# Editing a minibinder along a strand of TsaE

The binder covered a β-strand of the target, the threonine-rich loop leading into it and a neighbouring helix. That target was the tRNA threonylcarbamoyladenosine biosynthesis protein TsaE from Coriobacteriales. All structures and binding effects described here were computed, and none was measured.

Target sequence: MSELRLKTASQPQTVALGRMLGGLLVPGDVLVLTGDLGAGKTQLTKGIAAGLGVQADVTSPTFTIEMVYEGTSMPLYHFDLYRLDDPEQLEDTGLFDVLDADGVCAIEWGEQFADQIGPARLDVYVTRLDDEAAPGEEPPREVRLVAHDARGEELVAALRAAQVR

Starting binder, 76 residues: MRIRNLYRMRMLQLDGDRRVVMDASVFRVDGRSWVIIRIRERRRGVVREGVYRVRIRDDSYSAVQRIVREYARRFR

Computed backbone of the complex, before any changes:
Amino acid sequence: MSELRLKTASQPQTVALGRMLGGLLVPGDVLVLTGDLGAGKTQLTKGIAAGLGVQADVTSPTFTIEMVYEGTSMPLYHFDLYRLDDPEQLEDTGLFDVLDADGVCAIEWGEQFADQIGPARLDVYVTRLDDEAAPGEEPPREVRLVAHDARGEELVAALRAAQVR
Amino acid sequence: MRIRNLYRMRMLQLDGDRRVVMDASVFRVDGRSWVIIRIRERRRGVVREGVYRVRIRDDSYSAVQRIVREYARRFR
């Protein structure tokens, strides 16, 4: 299991990180996004969508279980599983039809269903670093990426390399 | 004839033993917006399904969400 911790100082920087990650994704990739409200999951997801060439304005699908957007060469399947509390409800979402298919899955609140999603995923944790905020400034975020398979390791390695340049 | 797919959405309504899956596929035909709404209700193993093709003026996410909910209410 490989892990990468990155810090972003602003919302535009979180979006830029997402764009970099989105540019590395291929059909079949799965991202599980974890973080409290206001942590920055939506900003990261907007970046990922931009990296995939999605033209539509991406918003949290909390009241809509799934949004499907067309990217340049593949769709983005954006799920929000917040309202679910039983693995049997996942069948109703259609998630299993798209996990290893023609596009990328970005799954908010999917950590509680990690067993059902399986190890072919990259876990992405977004945390506000409130203790590191300068007076009057928005706090930075930590984006922690955790790989569980060879593909996730490739993504972590590519992001690590991009940070060094 | 020019058909352009815009986006798709899925909404769920989970109410006791009633499970409703509401799908919307939004597209344009010759510059006019349409939505295909598919509603699938499961209650105690019984499945009912409806499909509706609707011309719409406003193809924004919130407008489509409202239309889908309206059709789900009428589906009963």

Each candidate was made from the incumbent, the best design so far, and compared with it. Residues belong to the binder unless marked as the target's.

## The paired strand

The first candidate changed Met9 to Phe and Leu12 to Phe. Met9 had rested on target Thr64 and Met67, while Leu12 lay against target Ile65 and Asp92, its backbone hydrogen-bonded to target Arg83. Predicted affinity decreased sharply. No reliable pose emerged, perhaps because one or both rings were too bulky.

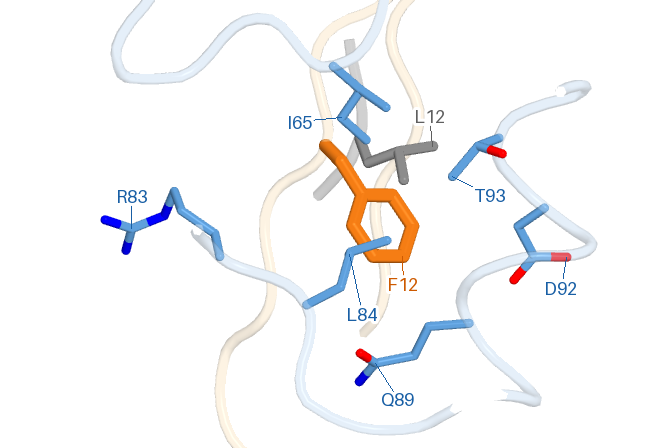
Leu12 to Phe near target Ile65, Arg83 and Asp92, with the old side chain gray, the new one orange and target residues blue. Only one of the repeated predictions is pictured each time, with dashes for its possible hydrogen bonds; the text counts only contacts that most of the models share.

Next came Arg10 to Leu and Arg69 to Lys. Arg10 had paired through its backbone with target Ile65 and Glu66, touched target Thr93 and hydrogen-bonded to the backbone of target Asp92; Arg69 grazed target Phe63. The candidate ranked about level and was set aside. Leu10 kept the pairing but lost the Asp92 bond, for which a new salt bridge from Arg42 may have compensated.

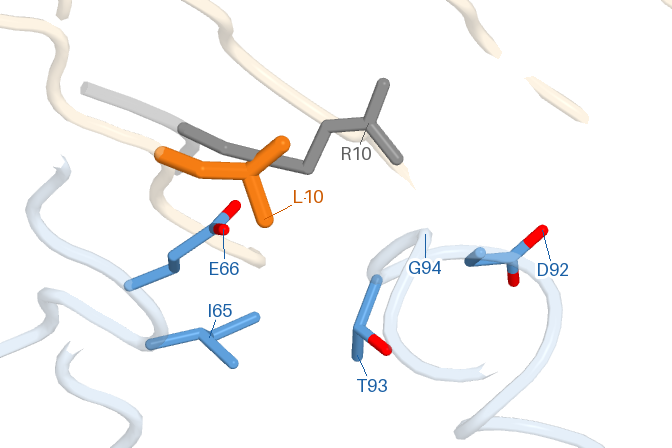
Arg10 to Leu beside target Ile65, Glu66, Asp92 and Thr93.

Leu12 to Val shortened the side chain on target Ile65 and Asp92, and Arg69 to Tyr put a ring near target Phe63. This candidate underperformed in silico. Its placement was too uncertain for contacts to explain why.

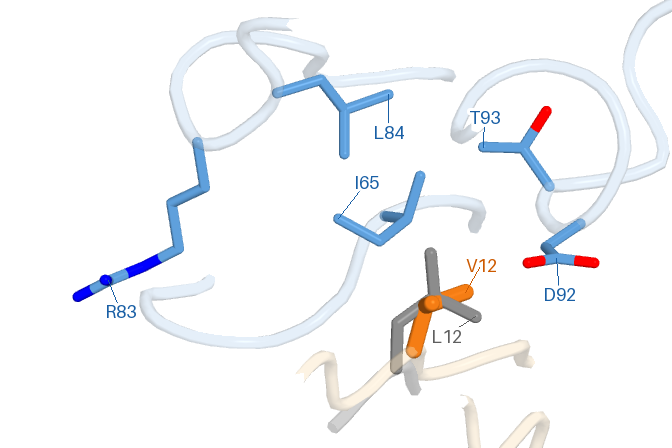
Leu12 to Val among target Ile65, Leu84, Asp92 and Thr93.

## Contacts flanking the strand pair

Leu14 to Tyr and Tyr61 to Pro altered residues that lay on target Gln89 and Met67, respectively. Predicted affinity increased, making this the incumbent. Tyr14 kept the Gln89 contact and added a hydrogen bond to target Asp92, while the binder's Pro61 still met Met67. The added bond or a stiffer binder helix could have helped.

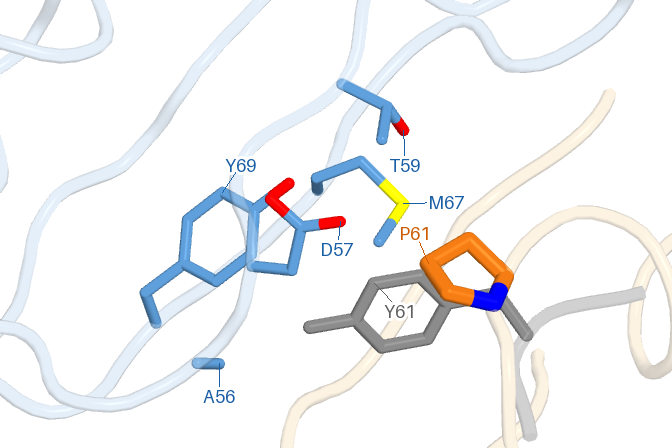
Binder Tyr61 to Pro near target Thr59, Met67 and Tyr69.

Met11, which sat on target Thr64, became Ile, and Ser62, which had no lasting partner, became Glu. The pair ranked better and was carried forward. Ile11 brushed target Phe63, Thr64 and Ile65, Glu62 just reached target Thr59, and Gln65 gained a hydrogen bond to the backbone of target Thr62. Isoleucine's preference for strands may have steadied the binding edge.

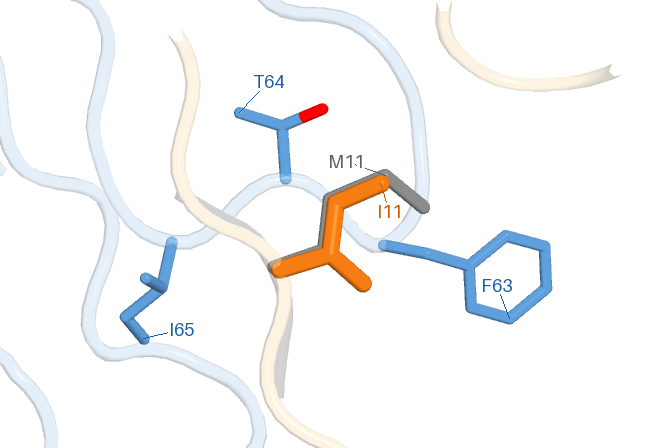
Met11 to Ile beside target Phe63, Thr64 and Ile65.

Those light contacts, around target Thr64 and Thr59, were revisited with Ile11 to Val and Glu62 to Leu. By the model, the candidate was less likely to bind. Val11 settled on Thr64, but Leu62 found no partner, so losing a polar group near Thr59 possibly mattered.

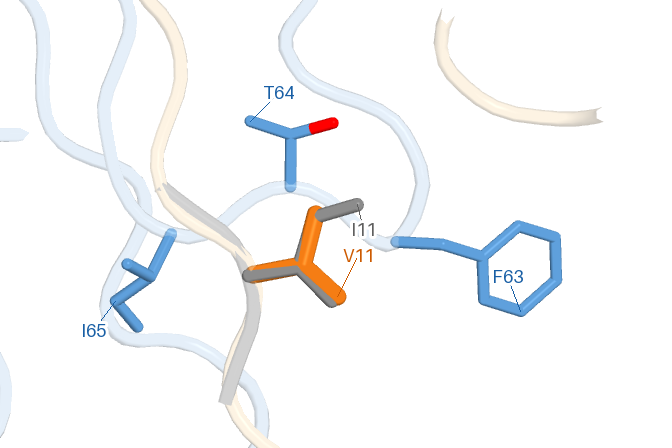
Ile11 to Val with target Phe63, Thr64 and Ile65.

Another candidate changed Ile11 to Glu beside target Thr64 and Glu62 to Asp beside target Thr59. It was inferior by the score. Glu11 leaned on target Phe63, plausibly a poor neighbour for a charge, and the shorter Asp62 only skimmed target Pro61.

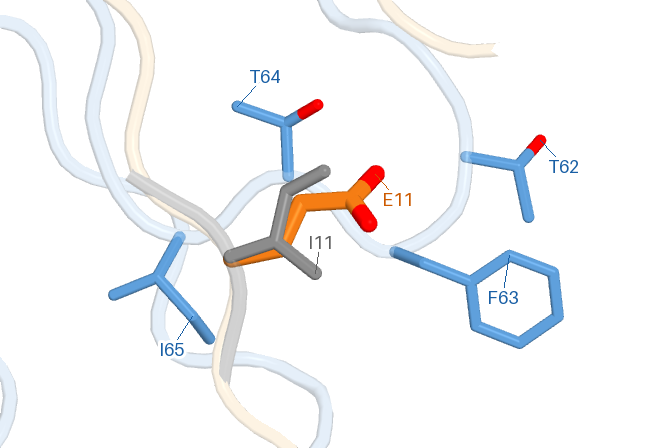
Ile11 to Glu near target Thr62, Phe63, Thr64 and Ile65.

Leu6 to Val and Val21 to Pro replaced residues in faint contact with target Ala56 and Asp92, respectively. The candidate ranked far worse. Val6 made only glancing contacts and Pro21 no steady ones, while Leu12 left target Thr93 and Tyr14 left target Gln89. Proline lacks a backbone NH and may have distorted the binder's second strand.

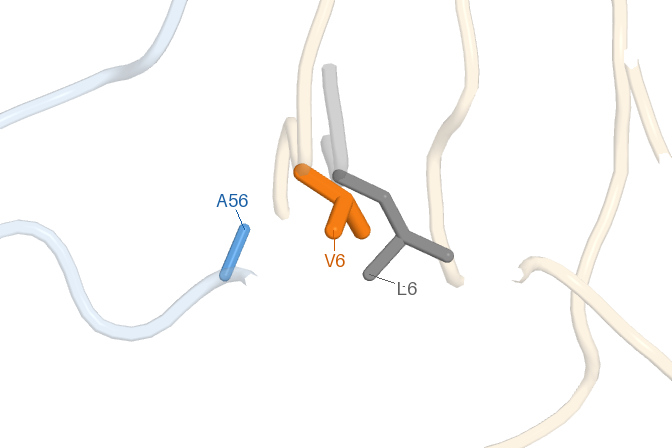
Leu6 to Val next to target Ala56.

Ile11 to Phe and Glu62 to Asn returned to the sites brushing target Thr64 and Thr59. Predicted affinity decreased steeply. Phe11 lay against target Phe63 and Thr64, but Asn62 had no stable partner and Gln65 lost its bond to target Thr62. The ring might have nudged the target loop away from the binder helix.

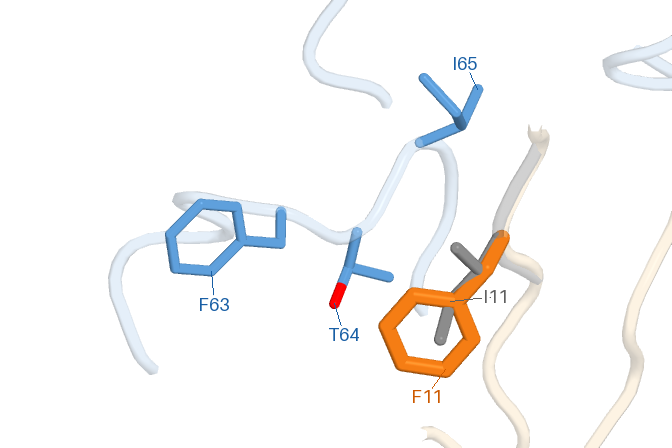
Ile11 to Phe against target Phe63, Thr64 and Ile65.

Tyr14 to Ala removed a side chain touching target Gln89 and hydrogen-bonded to target Asp92, while Arg69 to Met replaced one resting on target Phe63. The score hardly moved, and the incumbent stayed. Neither new residue held a contact, but Gln65 switched its backbone bonding from target Thr62 to target Phe63 and Thr64. Either the lost contacts mattered little or this shift offset them.

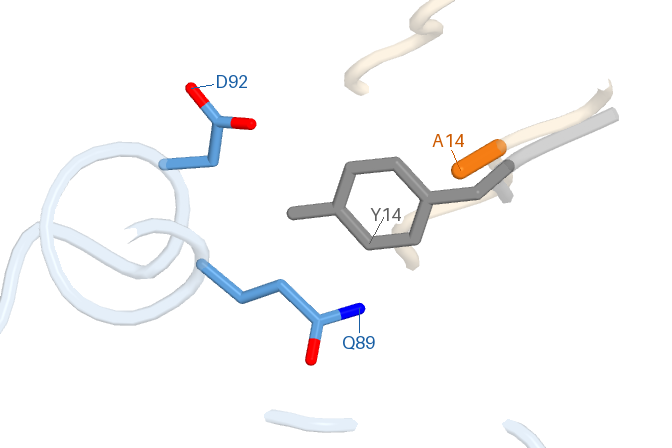
Tyr14 to Ala near target Gln89 and Asp92.

## The strand beside the target helix

Arg10 to Ile was combined with Glu62 to Asp. Arg10 had lain on target Ile65 and Thr93 and bonded to the backbone of target Asp92 and Thr93; Glu62 grazed target Thr59. The candidate underperformed badly in silico. Ile10 kept the strand pairing but packed only on target Glu66, and Asp62 lacked a steady contact. Since leucine had been tolerated and still reached Thr93, the lost packing may have mattered more than the lost charge, though Asp62 could share the blame.

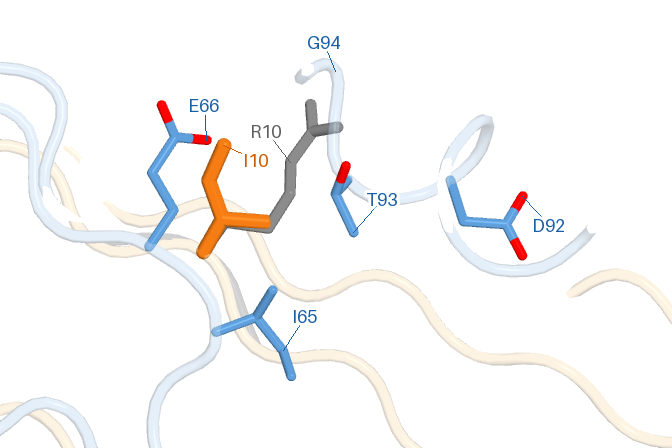
Arg10 to Ile among target Ile65, Glu66, Asp92 and Thr93.

Ile11 to Phe, beside target Thr64, was tried with Leu12 to Asn, where leucine spanned target Ile65, Asp92 and Thr93. This candidate was much less likely to bind, by the model. Phe11 rested on Thr64, and Asn12 lost Thr93. A polar amide probably suited this partly nonpolar site poorly, although Phe11 had already accompanied a large loss.

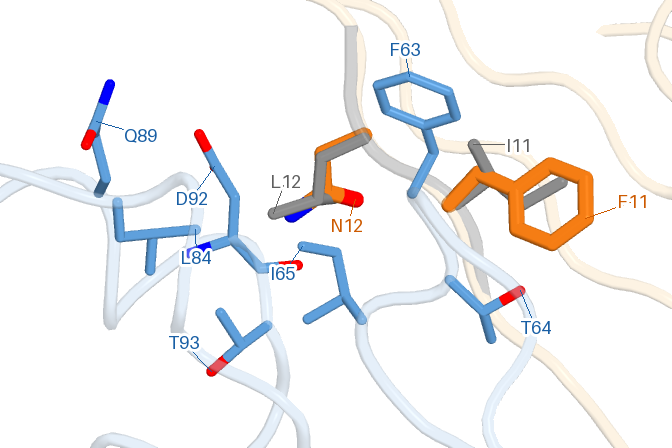
Leu12 to Asn and Ile11 to Phe with target Phe63, Thr64, Ile65, Asp92 and Thr93.

Arg8, paired with and packed against target Val68, became Met, and Leu12, between target Ile65 and Thr93, became Arg. The result was markedly inferior by the score. No dependable pose was found; crowding a long, charged side chain against Ile65 was one possible cause.

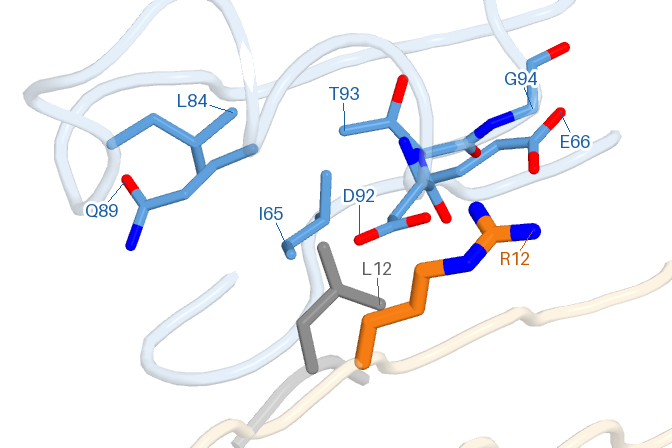
Leu12 to Arg near target Ile65, Gln89, Asp92 and Thr93.

## The binder helix and the target loop

Tyr7 to Trp enlarged a ring on target Met67 and Tyr69, and Gln65 to Leu replaced an amide bonded to target Thr64 and the backbone of target Thr62. Predicted affinity decreased. Trp7 kept both partners, whereas Leu65 merely lay against target Phe63, suggesting that the missing hydrogen bonds were the cost.

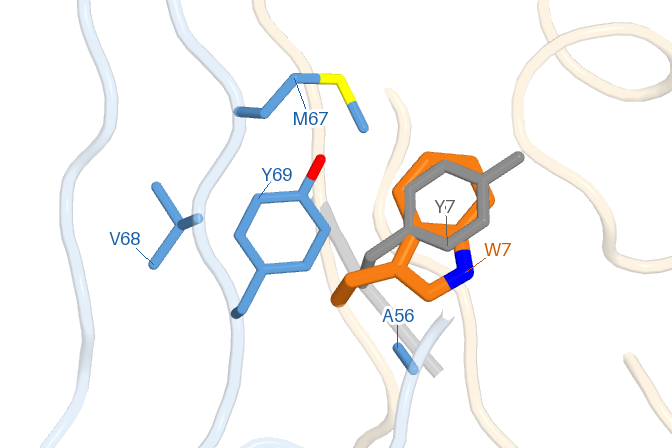
Tyr7 to Trp by target Ala56, Met67, Val68 and Tyr69.

Met1, with no persistent contact, was changed to Arg, and Gln65, bonded to target Thr62 and Thr64, to Glu. The candidate outperformed the incumbent in silico and replaced it. Arg1 remained unengaged. Glu65 packed on target Pro61 and Phe63 and hydrogen-bonded to target Thr64 and the backbone of Phe63 and Thr64, while Glu62 bonded to target Thr59. A carboxylate accepts hydrogen bonds well from backbone NH groups and hydroxyls, making Glu65 the likelier contributor, though it was never tested alone.

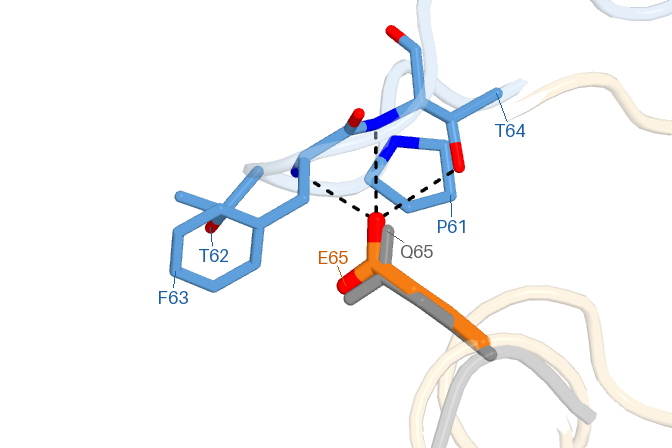
Binder Gln65 to Glu beside target Pro61, Thr62, Phe63 and Thr64.

Arg19 to His and Glu65 to Met replaced a salt bridge partner of target Asp92 and the carboxylate holding target Phe63 and Thr64. The candidate ranked far worse. His19 scarcely reached Asp92, although Arg42 bridged to it instead. Met65 kept only packing on Phe63, and Glu62 lost target Thr59, so a loosened grip on the loop probably contributed.

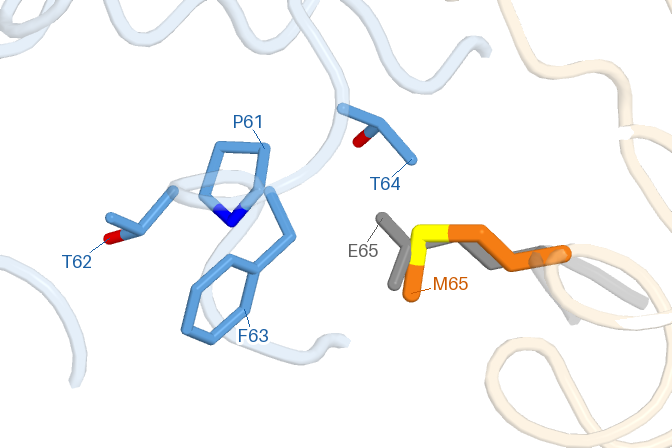
Binder Glu65 to Met near target Pro61, Thr62, Phe63 and Thr64.

Leu12 to Val, at target Ile65, Asp92 and Thr93, was joined by Glu65 to Pro, at the hydrogen bonds to target Phe63 and Thr64. Predicted affinity decreased greatly. Val12 fell short of Thr93, Pro65 only brushed Thr64, and Glu62 again lost target Thr59. Proline may also have disrupted the binder helix.

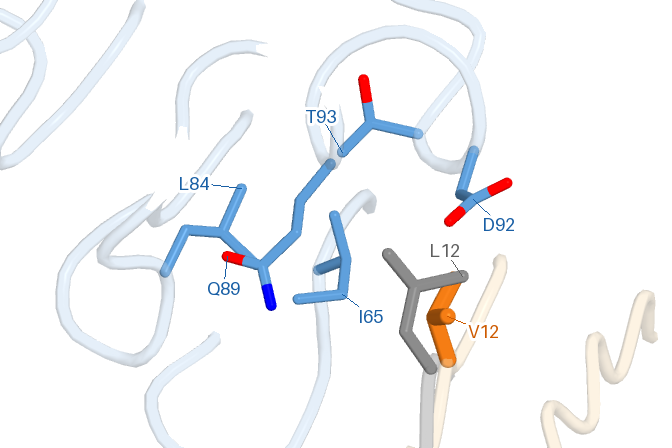
Leu12 to Val among target Ile65, Leu84, Asp92 and Thr93.

## What the predictions favor

The best design carried Met1 to Arg, Met11 to Ile, Leu14 to Tyr, Tyr61 to Pro, Ser62 to Glu and Gln65 to Glu. It ranked far better than the start, with a confidently modelled interface.

Final binder: RRIRNLYRMRILQYDGDRRVVMDASVFRVDGRSWVIIRIRERRRGVVREGVYRVRIRDDSPEAVERIVREYARRFR

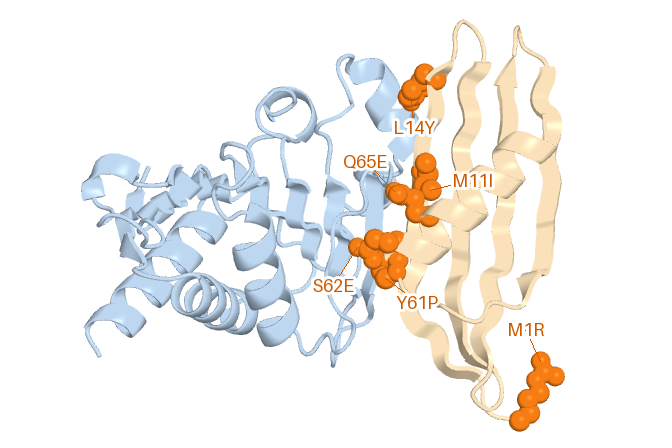
The whole final complex, with the target pale blue, the binder pale orange and side chains that differ from the start as orange spheres.

The predictions favored a binder strand paired through positions 8 and 10 with target Ile65, Glu66 and Val68, with Tyr7, Met9 and Pro61 covering target Met67. Toward the target helix, they favored leucine at 12, arginine or leucine at 10 and an arginine bridging to target Asp92, while Tyr14 appeared dispensable. At the target loop, they favored isoleucine at binder position 11 and glutamates at 62 and 65, hydrogen-bonding to target Thr59, Phe63 and Thr64.

Because edits came in pairs, each preference remained an inference. The changes to avoid, by the model, were replacing Leu12, placing a ring or charge at 11, putting isoleucine at 10 or proline at 21, and giving up hydrogen bonding at binder position 65.